Biochemist: The target is a FAS1-like dehydratase domain-containing protein from an Actinomycetes bacterium, and this sequence may be one domain of it: MADAAELEALVGTKTQSATVVIERAPLAFFAEAVFDDSQVYQDATVAEAEGFGAIPAPPTFPFVMDNWGRFPDIQGERVKKGPEGLSALGSVFSGGGLILHGEQSFSYERPVKVGDTLKGEGTVVEAYAKESKGKTMTFIVMETQWRDATTGDLVVTSRMNIINRV
The binder is an 80-residue minibinder, and it starts as: GVEIEIDKENNTITSRLSEDFIDNLSDDKEVTYTVNPRDGKAYLYIFKKDELDSDDFDDVSAKQRFLISIFKRFLKRLLG

Co-folded model of the target and the binder:
């Protein structure tokens, strides 16, 4: 088990740096995958009538938002290889044992919508361990702030934890 | 399984694995889930570490398998 100082040193580690373009097909795909049959995800006219202005993303979509391609002509020539520093966390999990997507949380300033370009910057915001029933549980909490690439305004904060139990 | 909280005052949806669910999992498992916040249902995906390279899941749709594969790729990067 890493001691408290070793875990605290992980705070601030970059986990994600990405620019994403929000298009309708991934949103409709995700809605179907989670069995949300609301027509706001399928029909722009319905989305406009509901006051969104464009098809919105399902509320839990930010979980997979950085997985739908790269478009250099829109995003520039910056091509991301994936979250920076994520491999630096590997030693926390290399001892084997249970690994869980323990929690996910999404806090919105406004909906994510088709036509958005969002810039996400993610970091480890907490890292700690606790003992439970003779086993060590290590918690790594990651947070990504997704901002409108045009205005700089925060749109959604995505937070998750990964738990290892050995 | 999955506990879901909707905080309309702060426009936040949170979901988490319950302590009882975690306590009853064996150490050779990996777990992720997806959530439909409109009906409050969650869909758990439980697999073994040696199944991280497999795309074959019984009783899930093709779209669900794609979402699971995203988490599997994340774990592979995390584990090195």
């Amino acid at each position: 088990m890493a001691d408290a100082a070793e875990l605290e040193a992980l705070v601030g580690t970059k986990t994600q740096s990405a620019t994403v373009v929000i298009e309708r097909a991934p949103l409709a795909f995700f809605a179907e995958a989670v069995f949300d049959d609301s027509q706001v995800y399928q029909d722009a006219t319905v989305a406009e009538a509901e006051g969104f202005g464009a098809i919105p993303a399902p509320p839990t979509f930010p979980f997979v938002m950085d997985n739908w391609g790269r478009f250099p002509d829109i995003q520039g020539e910056r091509v991301k290889k994936g979250p920076e520093g994520l491999s630096a966390l590997g030693s926390v999990f290399s001892g084997g044992g249970l690994i869980l997507h323990g929690e996910q949380s999404f806090s919105y300033e406004r909906p994510v919508k088709v036509g958005d370009t969002l810039k996400g910057e993610g970091t480890v915001v907490e890292a700690y361990a606790k003992e439970s029933k003779g086993k060590t549980m290590t918690f790594i909490v990651m947070e990504t702030q997704w901002r409108d690439a045009t205005t700089g305004d925060l749109v959604v904060t995505s937070r998750m934890n990964i738990i290892n139990r050995v | 399984g999955v506990e879901i909280e909707i905080d309309k005052e702060n426009n936040t949806i949170t979901s988490r694995l319950s302590e009882d669910f975690i306590d009853n999992l064996s150490d050779d498992k990996e777990v992720t889930y997806t959530v439909n916040p409109r009906d409050g249902k969650a869909y758990l995906y439980i697999f073994k570490k040696d199944e991280l390279d497999s795309d074959d899941f019984d009783d899930v749709s093709a779209k669900q398998r794609f979402l699971i594969s995203i988490f599997k790729r994340f774990l592979k990067r995390l584990l090195g």
Which surfaces meet?

Structural biologist: Two kinds. Binder residues 11-17 and 29-33 form strands running along the target's strand from Leu98 to Tyr108. The binder's second helix, roughly residues 62-79, lies over greasy target residues such as Phe29, Ala33, Phe63 and Leu86. Charged target residues, including Asp36, Glu103, Lys133 and Arg165, surround these areas. All structures and binding effects here are computational estimates, not measurements, and only experiments could confirm them. Each candidate is compared with the template, the best design so far.

Biochemist: The first candidate combines isoleucine 13 to glutamate, threonine 14 to tyrosine, arginine 16 to leucine and tyrosine 33 to threonine. What do the old residues do?

Structural biologist: Ile13 packs on the target's Phe106, Thr14 hydrogen-bonds to Ser105, Arg16 forms a salt bridge with Glu103, and Tyr33 packs on Gln104. The candidate is predicted to bind far worse, so the template stands. The model gives no reliable placement for the new side chains, so there are no new contacts to interpret. One likely factor is that leucine 16 has no charge to offer Glu103, but the four mutations can't be separated.

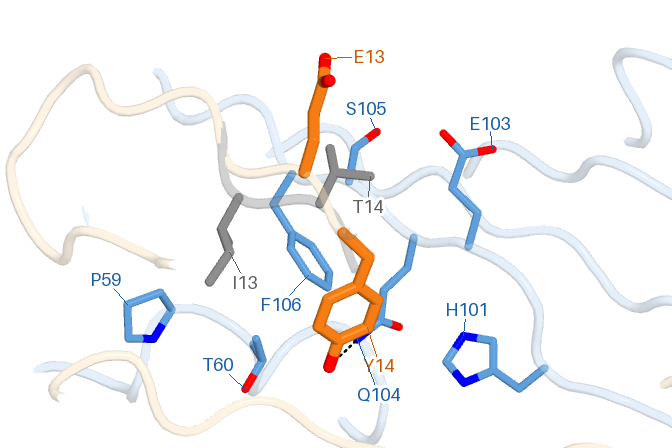
Binder mutations threonine 14 to tyrosine and isoleucine 13 to glutamate, with the old side chains in gray, the new ones in orange and target residues including Gln104, Ser105 and Phe106 in blue. The close-ups each come from a single predicted structure, whose polar contacts are dashed; the text follows the consensus of the predictions, so the two can differ.

Biochemist: Next, tyrosine 33 to leucine with isoleucine 70 to threonine?

Structural biologist: Tyr33's side chain packs on the target's Gln104 and hydrogen-bonds to its backbone, while Ile70 packs on Val64 and Asn67. This pair is inferior by the score and is dropped. Leu33 keeps only a hydrogen bond from its own backbone to Gln104; Thr70 touches the same residues as before. Leucine has no hydroxyl or aromatic ring, which probably matters at position 33.

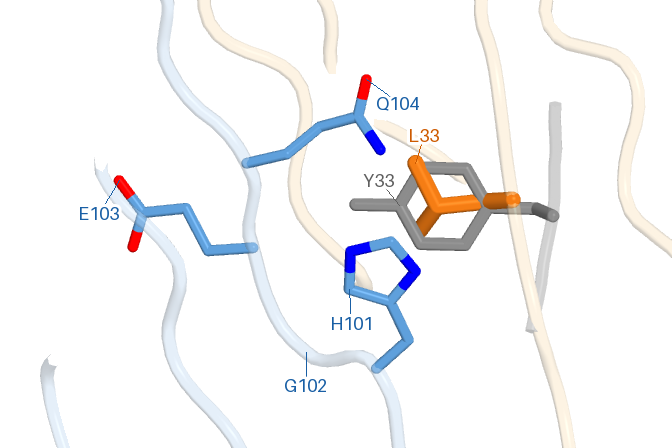
Tyrosine 33 to leucine on the binder, near the target's His101, Gly102, Glu103 and Gln104.

Biochemist: What about lysine 29 to leucine, tyrosine 33 to aspartate, phenylalanine 74 to leucine and arginine 77 to alanine?

Structural biologist: Lys29 makes only marginal contact. Phe74 fills a pocket lined by the target's Leu86, Met142, Met160 and Ile162, and Arg77 also packs on Leu86. The combination is expected to hurt binding, and the template is unchanged. Asp33 has no lasting contact, Leu74 reaches only Met160, and Ala77 gives up Leu86. Smaller side chains probably leave the pocket underfilled, though the loss at position 33 is mixed in.

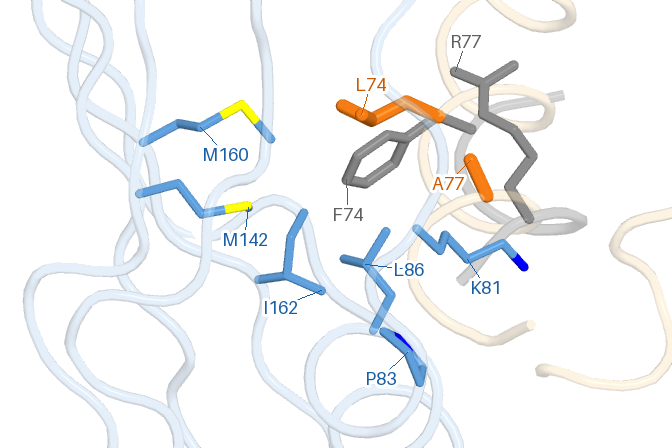
Phenylalanine 74 to leucine and arginine 77 to alanine on the binder, near the target's Leu86, Met142, Met160 and Ile162.

Biochemist: And isoleucine 13 to valine with aspartate 28 to glycine?

Structural biologist: Ile13 pairs with the target's Phe106 through the backbone and packs on it; Asp28 touches nothing consistently. Here the score is superior, and both mutations enter the template. Val13 keeps both contacts with Phe106, and Gly28 gains a backbone hydrogen bond with the target's Gly97. Glycine's flexibility may help that loop settle against the target, but the two effects aren't isolated.

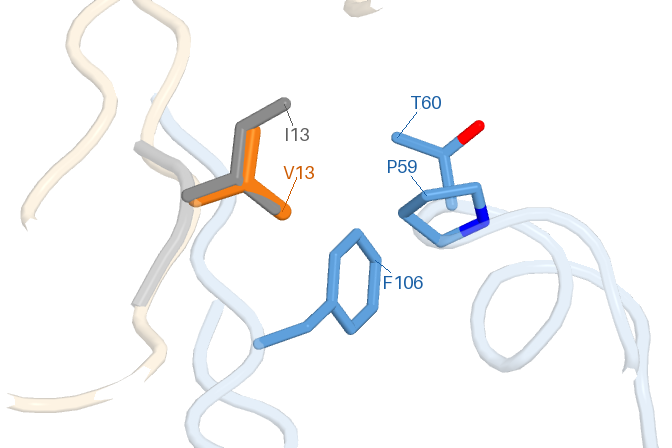
Isoleucine 13 to valine on the binder, near the target's Pro59, Thr60 and Phe106.

Biochemist: On that new template, aspartate 59 to lysine and phenylalanine 71 to histidine?

Structural biologist: Asp59 makes no steady contact, and Phe71 packs on the target's His101 and Ile162. Binding is predicted to diminish sharply, so neither mutation is kept. Lys59 still touches nothing, and His71 holds His101 but loses Ile162. Those modest changes don't explain so large a drop, and the blame can't be assigned to either mutation.

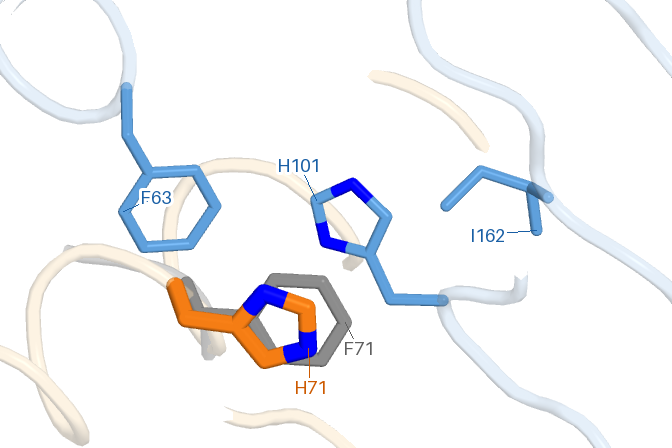
Phenylalanine 71 to histidine on the binder, near the target's Phe63, His101 and Ile162.

Biochemist: Arginine 38 to tyrosine, plus phenylalanine 71 to valine?

Structural biologist: Arg38 forms a salt bridge with the target's Asp36, and Phe71 sits as just described. The pair is predicted to bind worse and is set aside. Tyr38 shifts to packing on the target's Pro59, while Val71 only grazes Phe63. Tyrosine can't replace arginine's positive charge beside Asp36, a plausible part of the loss.

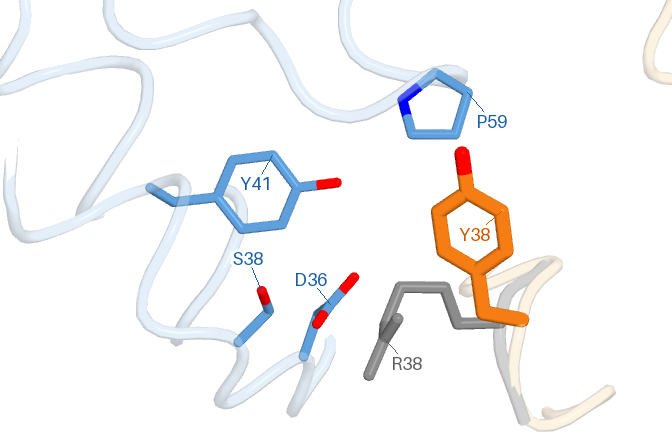
Arginine 38 to tyrosine on the binder, near the target's Asp36, Ser38, Tyr41 and Pro59.

Biochemist: Then glutamate 30 to leucine and lysine 63 to proline?

Structural biologist: Glu30 packs on the target's Ile99. Lys63 packs on Phe29, Glu32 and Ala33, with a salt bridge to Glu32. This candidate is expected to help, and it becomes the template. Leu30 still packs on Ile99, and Pro63 covers the same three residues without the salt bridge. A greasy leucine probably suits Ile99 better than a charged glutamate does, though proline's share is unknown.

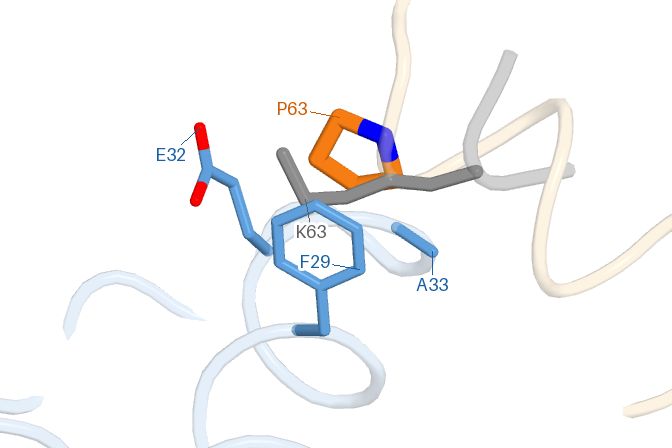
Lysine 63 to proline on the binder, near the target's Phe29, Glu32 and Ala33.

Biochemist: From there, aspartate 23 to asparagine, leucine 30 to isoleucine, tyrosine 33 to proline and phenylalanine 71 to histidine?

Structural biologist: Asp23 has a salt bridge with the target's Lys133, Leu30 packs on Ile99, Tyr33 packs on His101 and Gln104, and Phe71 now packs on Phe63. The score falls a long way, and the template stays put. Asn23 touches Lys133 without the salt bridge, and Pro33 loses Gln104 entirely. Ile30 and His71 keep their partners. Proline's rigid ring fits poorly within a strand, a probable contributor.

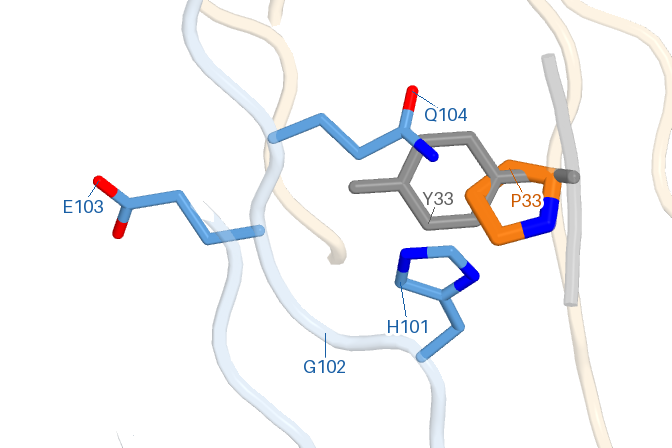
Tyrosine 33 to proline on the binder, near the target's His101, Gly102, Glu103 and Gln104.

Biochemist: How about lysine 29 to glutamate, asparagine 36 to phenylalanine, aspartate 39 to threonine and alanine 62 to serine?

Structural biologist: Lys29 pairs with the target's Ile99 through its backbone. Asn36's side chain hydrogen-bonds to the backbone of Val34, and Asp39 and Ala62 are marginal. Together they are predicted to bind far worse, and none is adopted. Glu29 keeps its pairing, Phe36 still packs on Val34 and Asp36 but loses the hydrogen bond, and Thr39 and Ser62 have no steady contacts. Phenylalanine's side chain can't hydrogen-bond as asparagine's does, which may account for some of the damage.

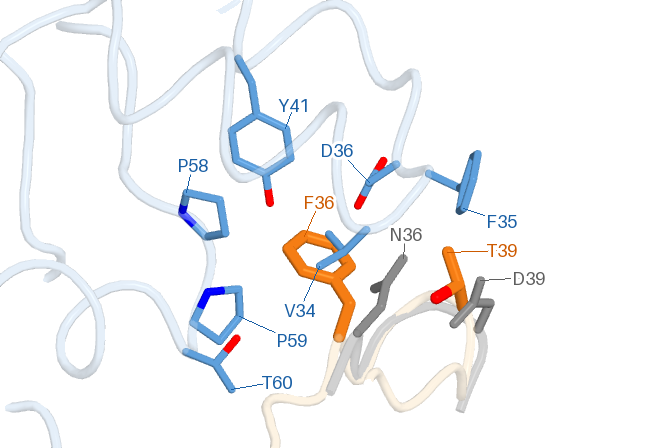
Asparagine 36 to phenylalanine and aspartate 39 to threonine on the binder, near the target's Val34, Phe35, Asp36 and Pro59.

Biochemist: Valine 31 to tyrosine, proline 63 to isoleucine, phenylalanine 74 to tryptophan and arginine 77 to tyrosine?

Structural biologist: Val31 packs on the target's Leu100, Pro63 on Phe29, Glu32 and Ala33, and Phe74 on Phe63, His101, Met160 and Ile162. Arg77 hydrogen-bonds to Asn67 and the backbone of Asp66. The result is a large predicted loss, leaving the template as it is. Tyr31 retains its contacts, Ile63 loses Phe29, Trp74 loses Phe63 and Met160, and Tyr77 loses both hydrogen bonds. The bigger rings at 31 and 74 may simply be hard to accommodate.

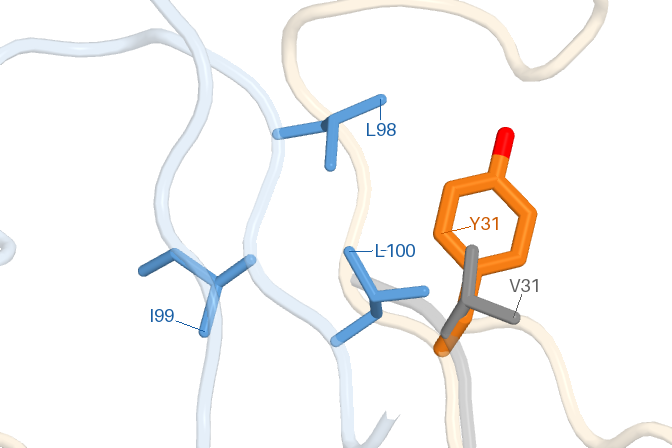
Valine 31 to tyrosine on the binder, near the target's Leu98, Ile99 and Leu100.

Biochemist: Tyrosine 33 to glutamine with tyrosine 43 to histidine?

Structural biologist: Tyr33 packs on the target's His101 and Gln104. Tyr43 packs on Val34 and Phe35, and its side chain hydrogen-bonds to Val34's backbone. Binding is again predicted to be much weaker, so both tyrosines stay. Gln33 gains a hydrogen bond to His101's backbone but loses Gln104, and His43 retains only Phe35. Glutamine lacks an aromatic face, so one new polar contact may not compensate.

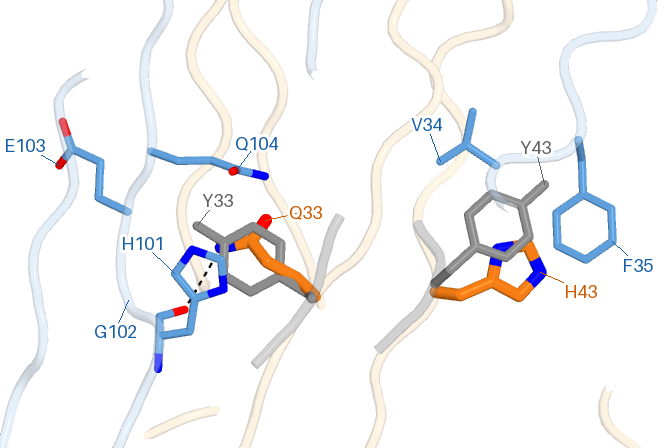
Tyrosine 33 to glutamine and tyrosine 43 to histidine on the binder, near the target's Val34, Phe35, His101 and Gln104.

Biochemist: Tyrosine 33 to methionine, with leucine 79 to isoleucine?

Structural biologist: Leu79 makes only light contact with the target's Gly90, Phe93 and Ile99; Tyr33 is as before. This one is inferior by the score and isn't kept. Met33 packs on Glu103 instead of His101 and Gln104, and Ile79 stays marginal. Methionine is greasy but neither aromatic nor hydroxylated, so it probably replaces tyrosine poorly.

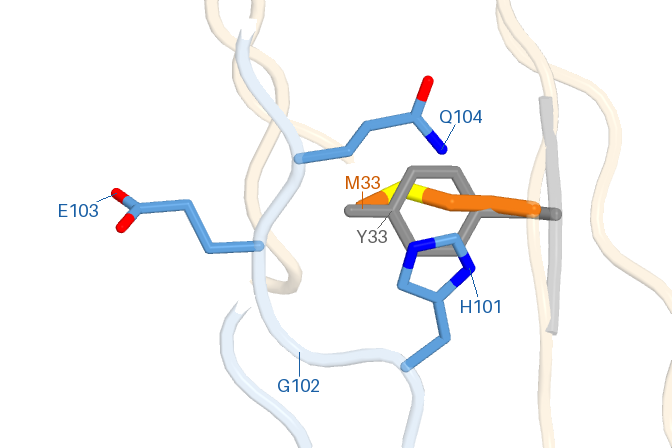
Tyrosine 33 to methionine on the binder, near the target's His101, Gly102, Glu103 and Gln104.

Biochemist: Now threonine 34 to alanine, proline 37 to alanine, alanine 62 to leucine and phenylalanine 71 to histidine?

Structural biologist: Thr34 and Ala62 have only slight contacts, Pro37 packs on the target's Pro59 and Thr60, and Phe71 packs on Phe63. The set is predicted to boost binding, and all four mutations join the template. Leu62 now packs on Phe29, His71 keeps Phe63, Ala37 keeps Pro59 alone, and Ala34 stays marginal. Leucine's larger greasy surface against Phe29 is a likely benefit, but nothing isolates it.

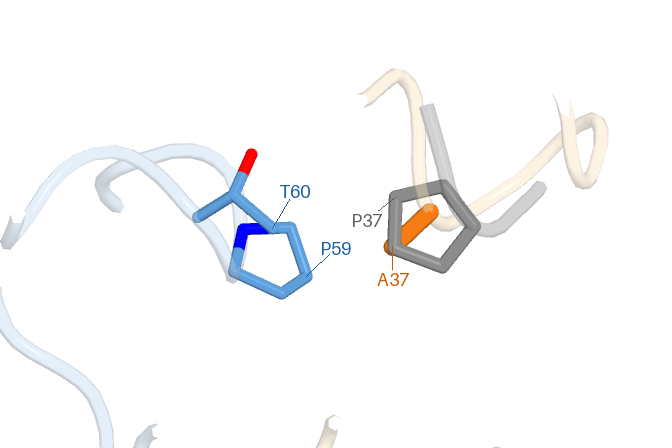
Proline 37 to alanine on the binder, near the target's Pro59 and Thr60.

Biochemist: With those in place, serine 15 to asparagine and glutamine 64 to alanine?

Structural biologist: Ser15 hydrogen-bonds to the target's Gln104 through both backbone and side chain, and Gln64 packs on Ala33. The score barely moves, so the template is retained. Asn15 keeps both hydrogen bonds and adds packing on Gln104, while Ala64 hardly reaches Ala33. The small gain and small loss may cancel.

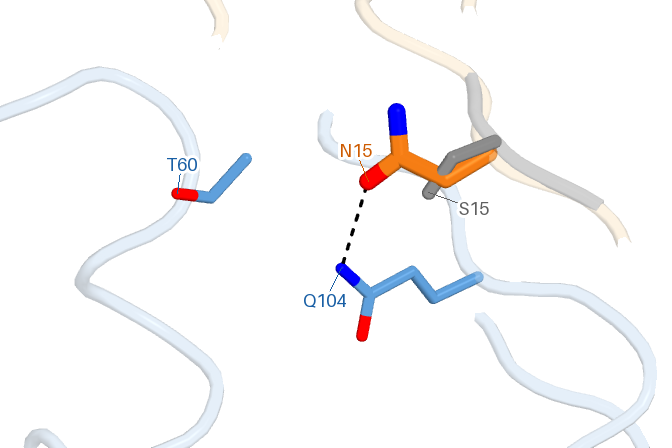
Serine 15 to asparagine on the binder, near the target's Thr60 and Gln104.

Biochemist: And leucine 62 to glutamate with leucine 79 to phenylalanine?

Structural biologist: Leu62 packs on the target's Phe29, and Leu79 touches Gly90, Phe93 and Ile99 lightly. Predicted binding is essentially level, and the template is not replaced. Glu62 mostly loses Phe29, whereas Phe79 packs on Phe93, Ser94 and Ile99. The larger aromatic ring may offset what the charged residue gives up.

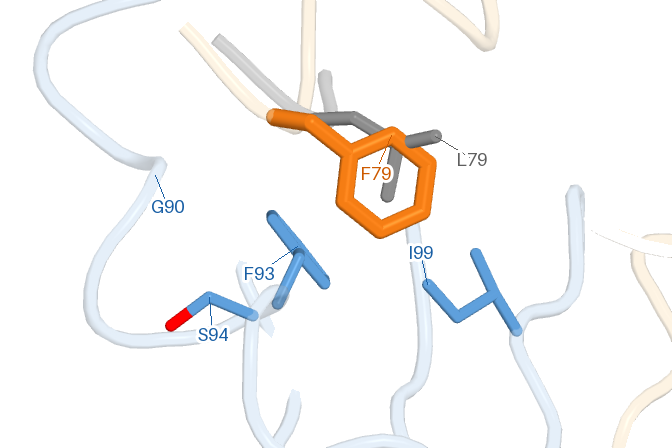
Leucine 79 to phenylalanine on the binder, near the target's Gly90, Phe93, Ser94 and Ile99.

Biochemist: So which design is best overall?

Structural biologist: The one that brings in alanine 34, alanine 37, leucine 62 and histidine 71, on top of valine 13, glycine 28, leucine 30 and proline 63. It is predicted to bind far better than the start. Its sequence is: GVEIEIDKENNTVTSRLSEDFIDNLSDGKLVTYAVNARDGKAYLYIFKKDELDSDDFDDVSLPQRFLISIHKRFLKRLLG

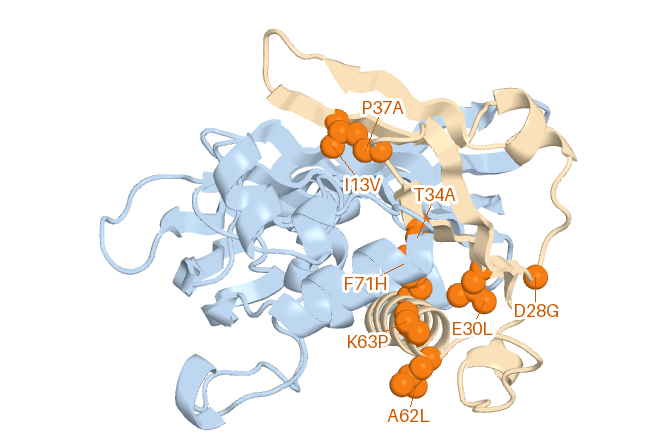
The whole final complex, with the target in pale blue, the binder in pale orange and the side chains that differ from the start as orange spheres.

Biochemist: What does this target want from a binder?

Structural biologist: The predictions favor binder strands paired along the target's 98-108 strand, with tyrosine at 33. Threonine, leucine, aspartate, proline, glutamine and methionine there all sit in losing candidates, though always alongside other mutations. Position 30 favors a greasy residue against Ile99.

On the helix, the predictions favor filling the greasy surface: phenylalanine at 74, proline at 63 and probably leucine at 62, although glutamate 62 comes out level when paired with phenylalanine 79. Position 71 is ambiguous, since histidine appears in both winning and losing candidates.

At the edges, they favor keeping charge and hydrogen bonding: arginine at 16, 38 and 77, aspartate at 23, asparagine at 36 and tyrosine at 43. What to avoid is removing those polar partners, putting proline at strand position 33, or assuming a bigger ring always fills a pocket better. Most of these mutations were tested in groups, so single changes would be needed to settle each one's share.